Target, a CRM domain-containing protein from a Euryarchaeota archaeon: MSKIPLDIQKLANSRDFQPSVRIGKSGITDSLVQEIDEQLSRKELVKIKINRGLFQRDQIKQVWQHLSTETNSNIVISRGNVCVLWR

Starting binder, a 75-residue minibinder: QEELLASIFLFLYFQRTAGKLPEYLRAAGFSEEEVREIESLAEEMGGKPFDADDPAAQGMEKYAPKLEELRKELQ

Co-folded model of the target and the binder:
């Protein structure tokens, strides 16, 4: 079964790995999905942060699953308002 | 109540983006008129953070129990 490589998991957990996509009051838009897809084509790993106070925890899980599906990527880490996608 | 509606709106918006929302609504037993109304309400709210004061939130209340069942089935 294909699984996330160990070196990818270590990079995703790195303290130096900063979010490159932020989700604000505009929410989940087609432009946001397109930006994430473009970054994944260049970097393979993308760290996303949702600004606080915009979504509840259950909704945040839905957001991560949706973004993973729409960008055909894997969720490496999902923790609070932060997610790392890999493709 | 508000939490439930917020989750329903995101679910509907995500299913609409994937192009499968009318199919799922019809399979759940909604009429064509209900499907159109649900889609219109979901589009008004969009993928934005939930706003309970939006008229779309009030209009969605009558559909919420059945939509929650649909959401649970598709997870």
């Amino acid at each position: 079964m294909s699984k996330i490589p160990l070196d990818i998991q270590k990079l995703a957990n790195s303290r130096d790995f900063q979010p490159s996509v932020r989700i604000g009051k505009s929410g989940i838009t087609d432009s946001l999905v397109q930006e994430i897809d473009e970054q994944l084509s260049r970097k393979e790993l993308v760290k996303i942060k949702i600004n606080r106070g915009l979504f509840q925890r259950d909704q945040i899980k839905q957001v991560w699953q949706h973004l993973s599906t729409e960008t055909n990527s894997n969720i490496v880490i999902s923790r609070g308002n932060v997610c790392v996608l890999w493709r | 109540q508000e939490e439930l509606l917020a989750s329903i709106f995101l679910f509907l918006y995500f299913q609409r983006t994937a192009g499968k929302l009318p199919e799922y609504l019809r399979a759940a037993g909604f009429s064509e008129e209900e499907v159109r109304e649900i889609e219109s309400l979901a589009e008004e709210m969009g993928g934005k953070p939930f706003d309970a004061d939006d008229p779309a939130a009030q209009g969605m209340e009558k559909y919420a129990p059945k939509l929650e069942e649909l959401r649970k089935e598709l997870q």

The site spans target loop residues G24 to T29 and L54 to Q56, with helical residues D30, D58, Q59, Q62, V63, H66, T69 and E70. The binder meets it mainly through helix 1 and the loop around P49. All structures, and all judgments of whether binding rises, falls or holds, are computed rather than measured. Each step is compared with the parent sequence, the best design so far.

The first step is F14->W, in helix 1, where the phenyl ring rests against target I28, Q62, V63 and H66. With this variant, the binder is predicted to bind more loosely, and the parent stays. No reliable pose emerges; the indole may be too bulky here.

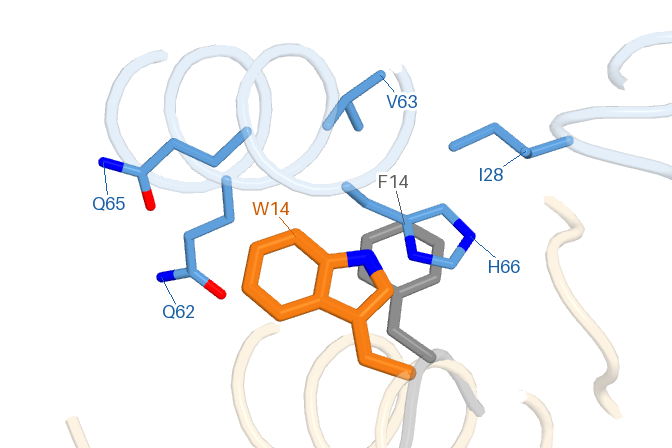
F14->W beside target I28, Q62, V63 and H66, with the old side chain gray, the new one orange and target residues blue. Throughout, dashed lines are the polar contacts of just the one model drawn; the text follows the consensus of the predictions, so the two can differ.

Next is A6->H + L10->S + G47->M. In helix 1, A6 grazes target Q59 and L10 lies against target F55 and Q59; loop residue G47 hydrogen-bonds to target I28, backbone to backbone. Predicted binding is weaker, and the set is dropped. The complex is uncertain. Lost leucine packing or a crowded loop could be responsible.

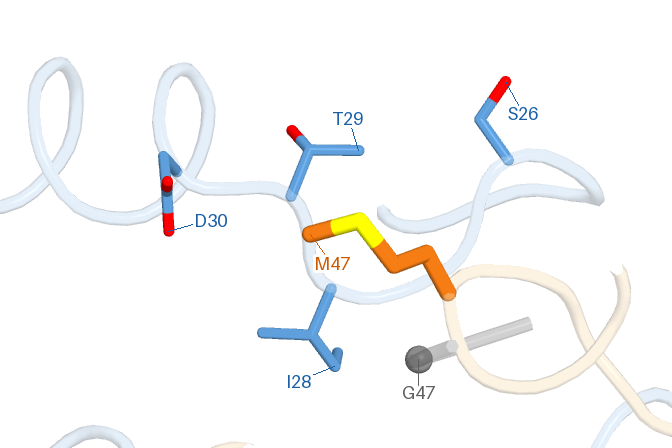
G47->M near target S26, I28, T29 and D30.

Consider S7->H + L10->Q + G47->V, which alters the same leucine and glycine plus a helix 1 serine that brushes target D58, Q59 and Q62. It tends to worsen modelled binding and is discarded. With no dependable pose, the polar glutamine and branched valine are only suspects.

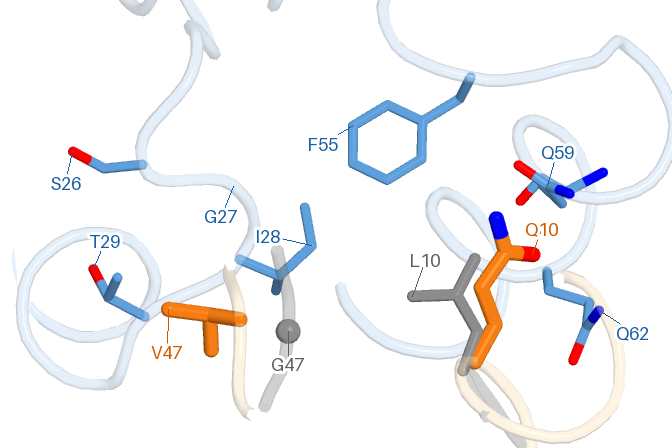
L10->Q + G47->V laid onto the parent's pose, near target I28, F55 and Q59.

K48->R changes a loop lysine in light contact with target S26, G27 and F55. Computed affinity moves downward, so lysine stays. The charge is unchanged and the pose unresolved, leaving no clear explanation.

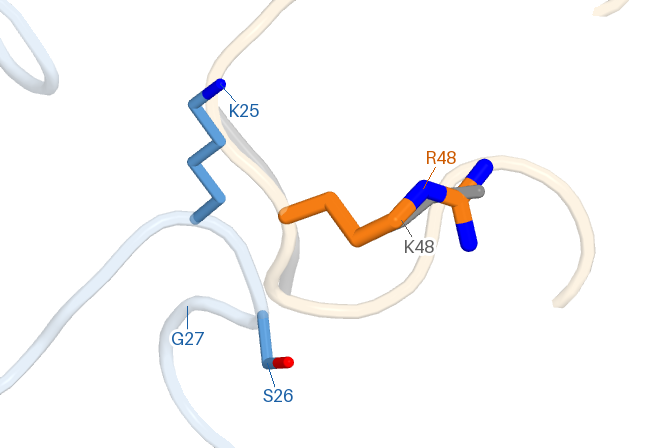
K48->R beside target K25, S26 and G27.

S7->D + F14->H + R71->K alters the serine near target D58, the ring against target I28 and H66, and a helix 4 arginine salt-bridged to target D58. The combination likely disfavors complex formation and is not kept. The model cannot place the binder reliably. Aspartate might repel target D58, but no substitution can be blamed individually.

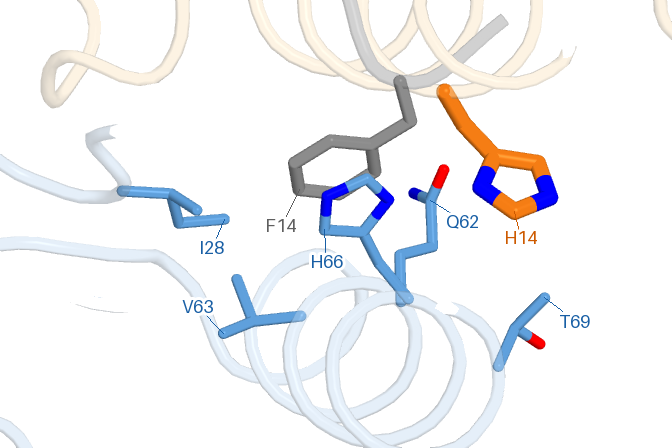
F14->H among target I28, Q62, V63, H66 and T69.

T17->K replaces a helix 1 threonine that just reaches target H66 and E70. The predicted consequence is a large gain, and this becomes the parent. K17 forms a salt bridge with target D30 and lies against target H66. Backbone hydrogen bonds also appear between binder A6 and target Q59, and binder F11 and target Q62. The long, positive side chain probably anchors this end and seats the whole helix better.

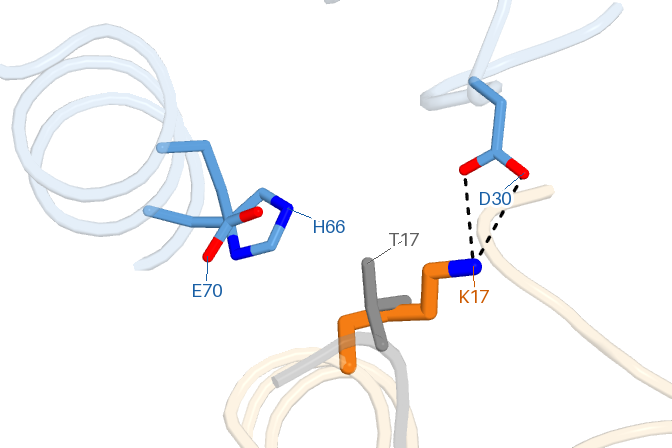
T17->K with target D30, H66 and E70.

E23->S sits in helix 2, without lasting target contact. The variant is expected to bind about as before and is not adopted. Serine is equally detached, which probably explains the indifference.

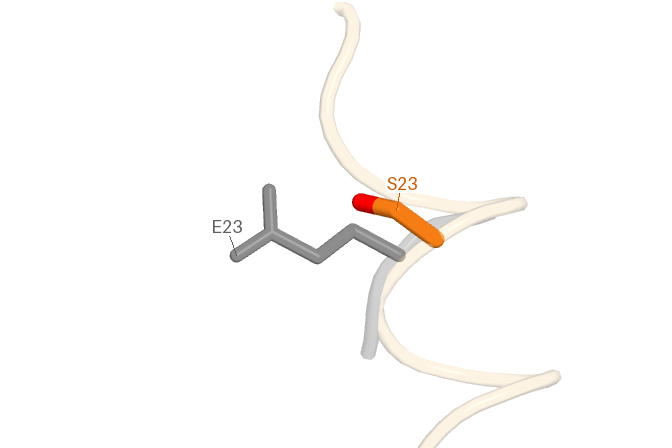
E23->S, with no target residue close enough to draw.

F11->Y adds a hydroxyl to the helix 1 residue that shares a backbone hydrogen bond with target Q62. The modelled binder holds the target more loosely, so phenylalanine stays. Y11 only skims target Q62, and the lost bond suggests a small change in how the helix sits.

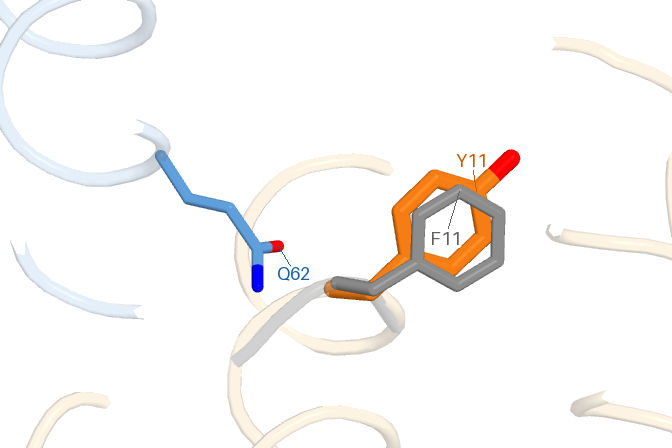
F11->Y next to target Q62.

Consider F14->L, which replaces the ring contacting target I28, Q62, V63 and H66. It tends to worsen predicted binding and is set aside. Leucine keeps only target Q62 and H66, and the binder shifts. Binder L10 and Y13 now meet target I28, and Y13 hydrogen-bonds to target H66, but binder E3, A6 and S7 lose interactions with target Q56, Q59 and D58, respectively. A flat ring may preserve the helix's alignment better.

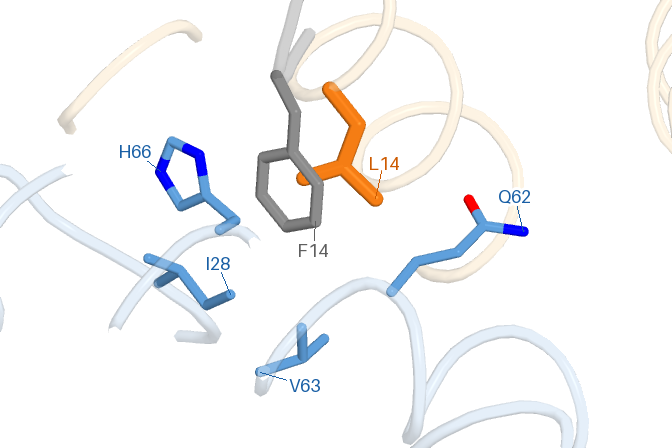
F14->L with target I28, Q62, V63 and H66.

Y13->E + F14->V + F50->S removes three aromatics: Y13, lightly touching target I28 and D30; its well-packed neighbor F14; and loop residue F50, which has no persistent target contact. Computed affinity falls sharply, and the parent stands. No credible pose remains. Reduced packing and a new acid near target D30 are plausible contributors.

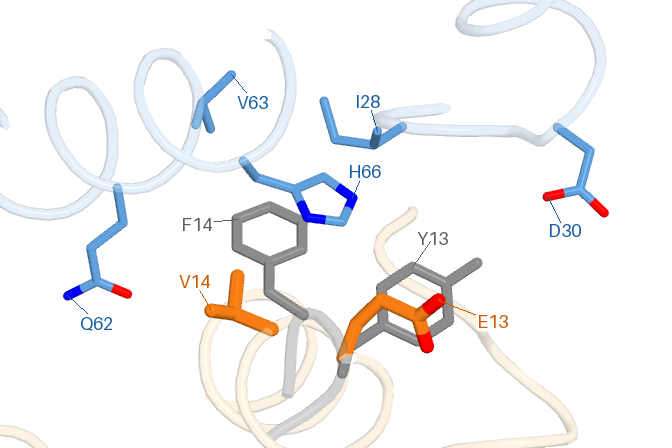
F14->V + Y13->E near target I28, D30, Q62 and H66.

L10->P + K48->E + Q75->L changes the leucine on target F55 and Q59, the lysine skirting target S26, G27 and F55, and the free C-terminal residue. The set likely disfavors complex formation strongly and is dropped. The pose is undetermined. Proline could disrupt helix 1, though its effect is not isolated.

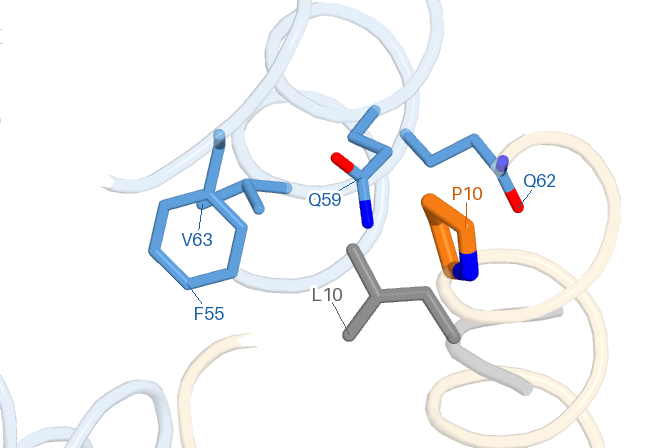
L10->P laid onto the parent's pose, near target F55, Q59, Q62 and V63.

K48->R returns, now alongside K17, with the lysine still grazing target S26, G27 and F55. The predicted consequence is no real difference, and lysine is retained. Arginine adds only a glancing contact with target K25. Its earlier penalty apparently depended on the parent.

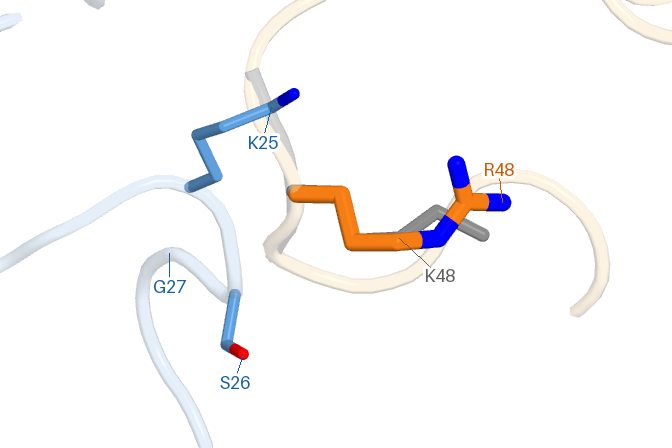
K48->R near target K25, S26 and G27.

P49->V replaces the loop proline nestled against target K25, L54 and F55. With valine, the binder is predicted to bind far more loosely, so proline stays. Valine touches the same residues, so the contacts do not explain the loss. Proline's ring may hold the loop in shape.

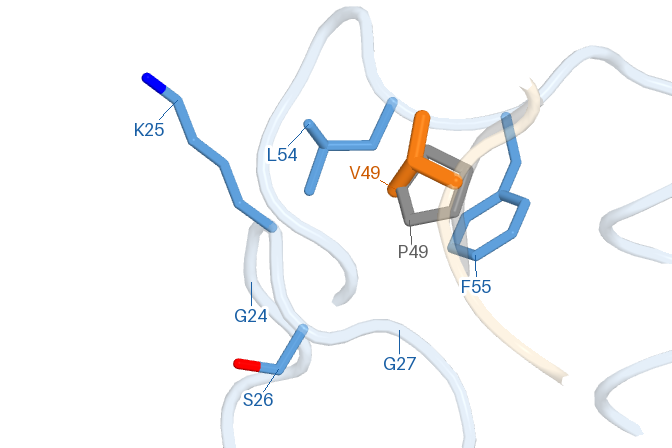
P49->V with target K25, L54 and F55.

L10->T changes only the leucine against target F55 and Q59. Modelled binding is much weaker, and leucine is kept. Threonine retains target F55 but not Q59; binder A6 loses its bond to target Q59, and K17 its packing against target H66. A short, polar, beta-branched residue probably supports this helix poorly, consistent with the earlier combinations that removed leucine.

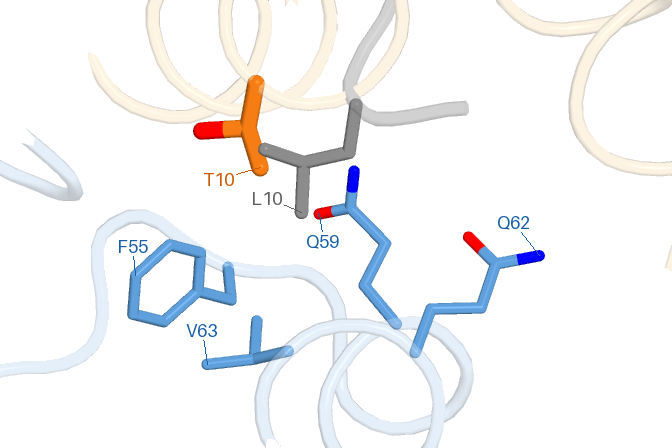
L10->T beside target F55, Q59, Q62 and V63.

Consider F14->I + K17->A + G47->S, which alters the ring on target I28 and H66, the salt bridge to target D30, and the glycine bonded to target I28. It greatly worsens predicted binding and is discarded. No trustworthy pose results. Alanine cannot form the salt bridge, but the other substitutions may also matter.

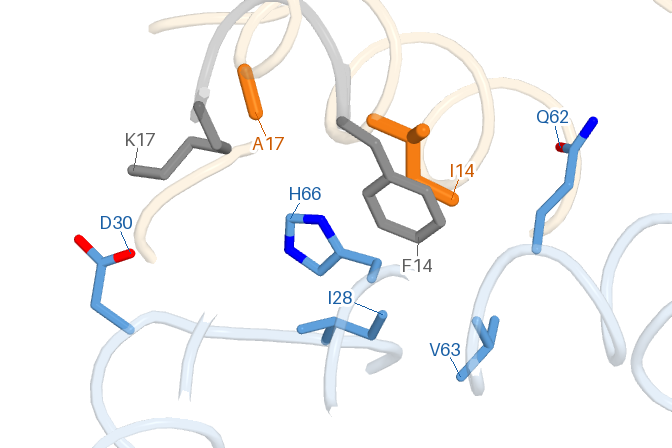
F14->I + K17->A near target I28, D30 and H66.

Q1->S + L4->E + Y24->R involves the N-terminus, helix 1 and helix 2, at positions with no sustained target contact. Computed affinity moves upward, and all three enter the parent. The new residues also stay clear of the target, so contacts offer no explanation. A more polar surface might suit the binder's own fold.

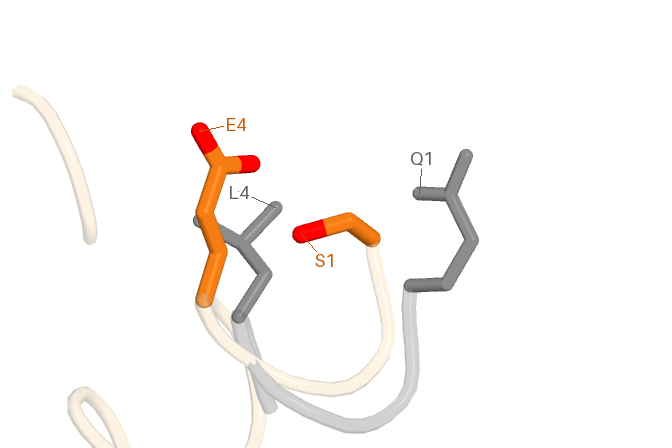
Q1->S + L4->E, with no target residue within drawing distance.

In E3->D + P22->A + E44->A, helix 1 residue E3 leans on target Q56, while P22 in helix 2 and E44 in helix 3 lack stable target contacts. The set likely favors complex formation and is carried forward. D3 only brushes target Q56 and Q59, and neither alanine engages the target. Alanine's helix preference may help, but the credit cannot be assigned.

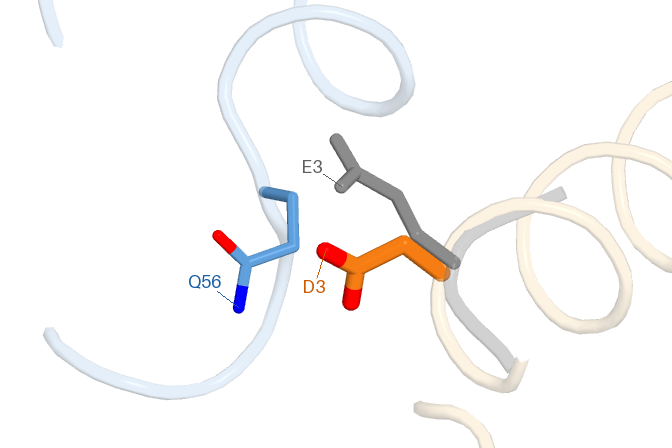
E3->D next to target Q56.

F14->H is now tried alone, replacing the ring against target I28, Q62, V63 and H66. The predicted consequence is a gain, and it is adopted. H14 hydrogen-bonds to target H66 and contacts target T69. Binder D3 gains hydrogen bonds to target Q59 but approaches the like-charged target D58. Binder S7 and R71 lose their links to target D58, and F11 its bond to target Q62. Histidine perhaps suits this spot as a compact, flat ring with a polar edge. Its earlier loss came with other substitutions and a different parent.

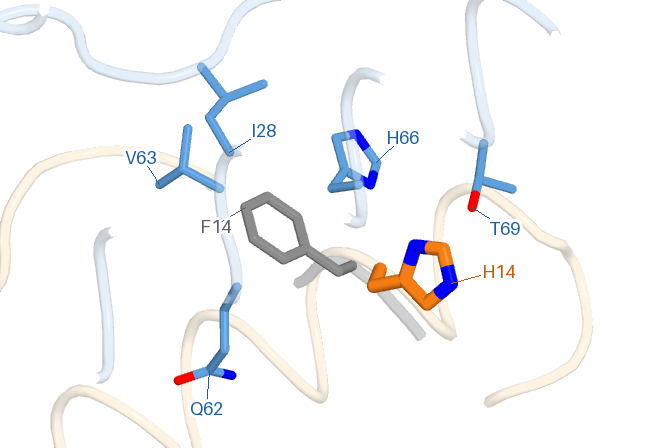
F14->H with target I28, Q62, V63, H66 and T69.

This last variant is the best overall, with a confidently modelled interface and far better predicted binding than the start. It carries Q1->S + E3->D + L4->E + F14->H + T17->K + P22->A + Y24->R + E44->A.

Final binder: SEDELASIFLFLYHQRKAGKLAERLRAAGFSEEEVREIESLAEAMGGKPFDADDPAAQGMEKYAPKLEELRKELQ

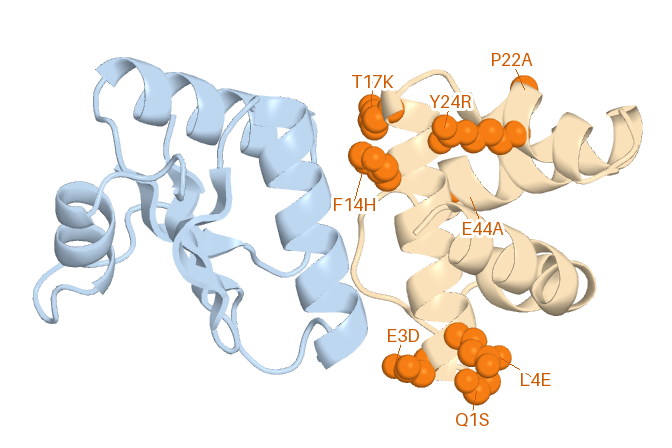
The final complex, target pale blue and binder pale orange, with side chains that differ from the start as orange spheres.

For this target, the predictions favor a binder helix with a long, positive residue at 17 reaching target D30 and a leucine at 10 against target F55, Q59 and Q62. At 14 they favor a modest flat ring, best of all a histidine bonded to target H66. Binder Y13 engages target I28 and H66, while the small D3, A6 and S7 meet target Q59, and S7 also bonds to target Q62. In the binder's loop, they favor proline at 49 against target K25, L54 and F55. G47 keeps its backbone bond to target I28 and seems worth preserving, although it was only changed in combinations.

The predictions argue against tryptophan or leucine at 14, threonine at 10, tyrosine at 11 and valine at 49. Arginine at 48 brings no advantage, and the salt bridge from binder R71 to target D58 appears dispensable.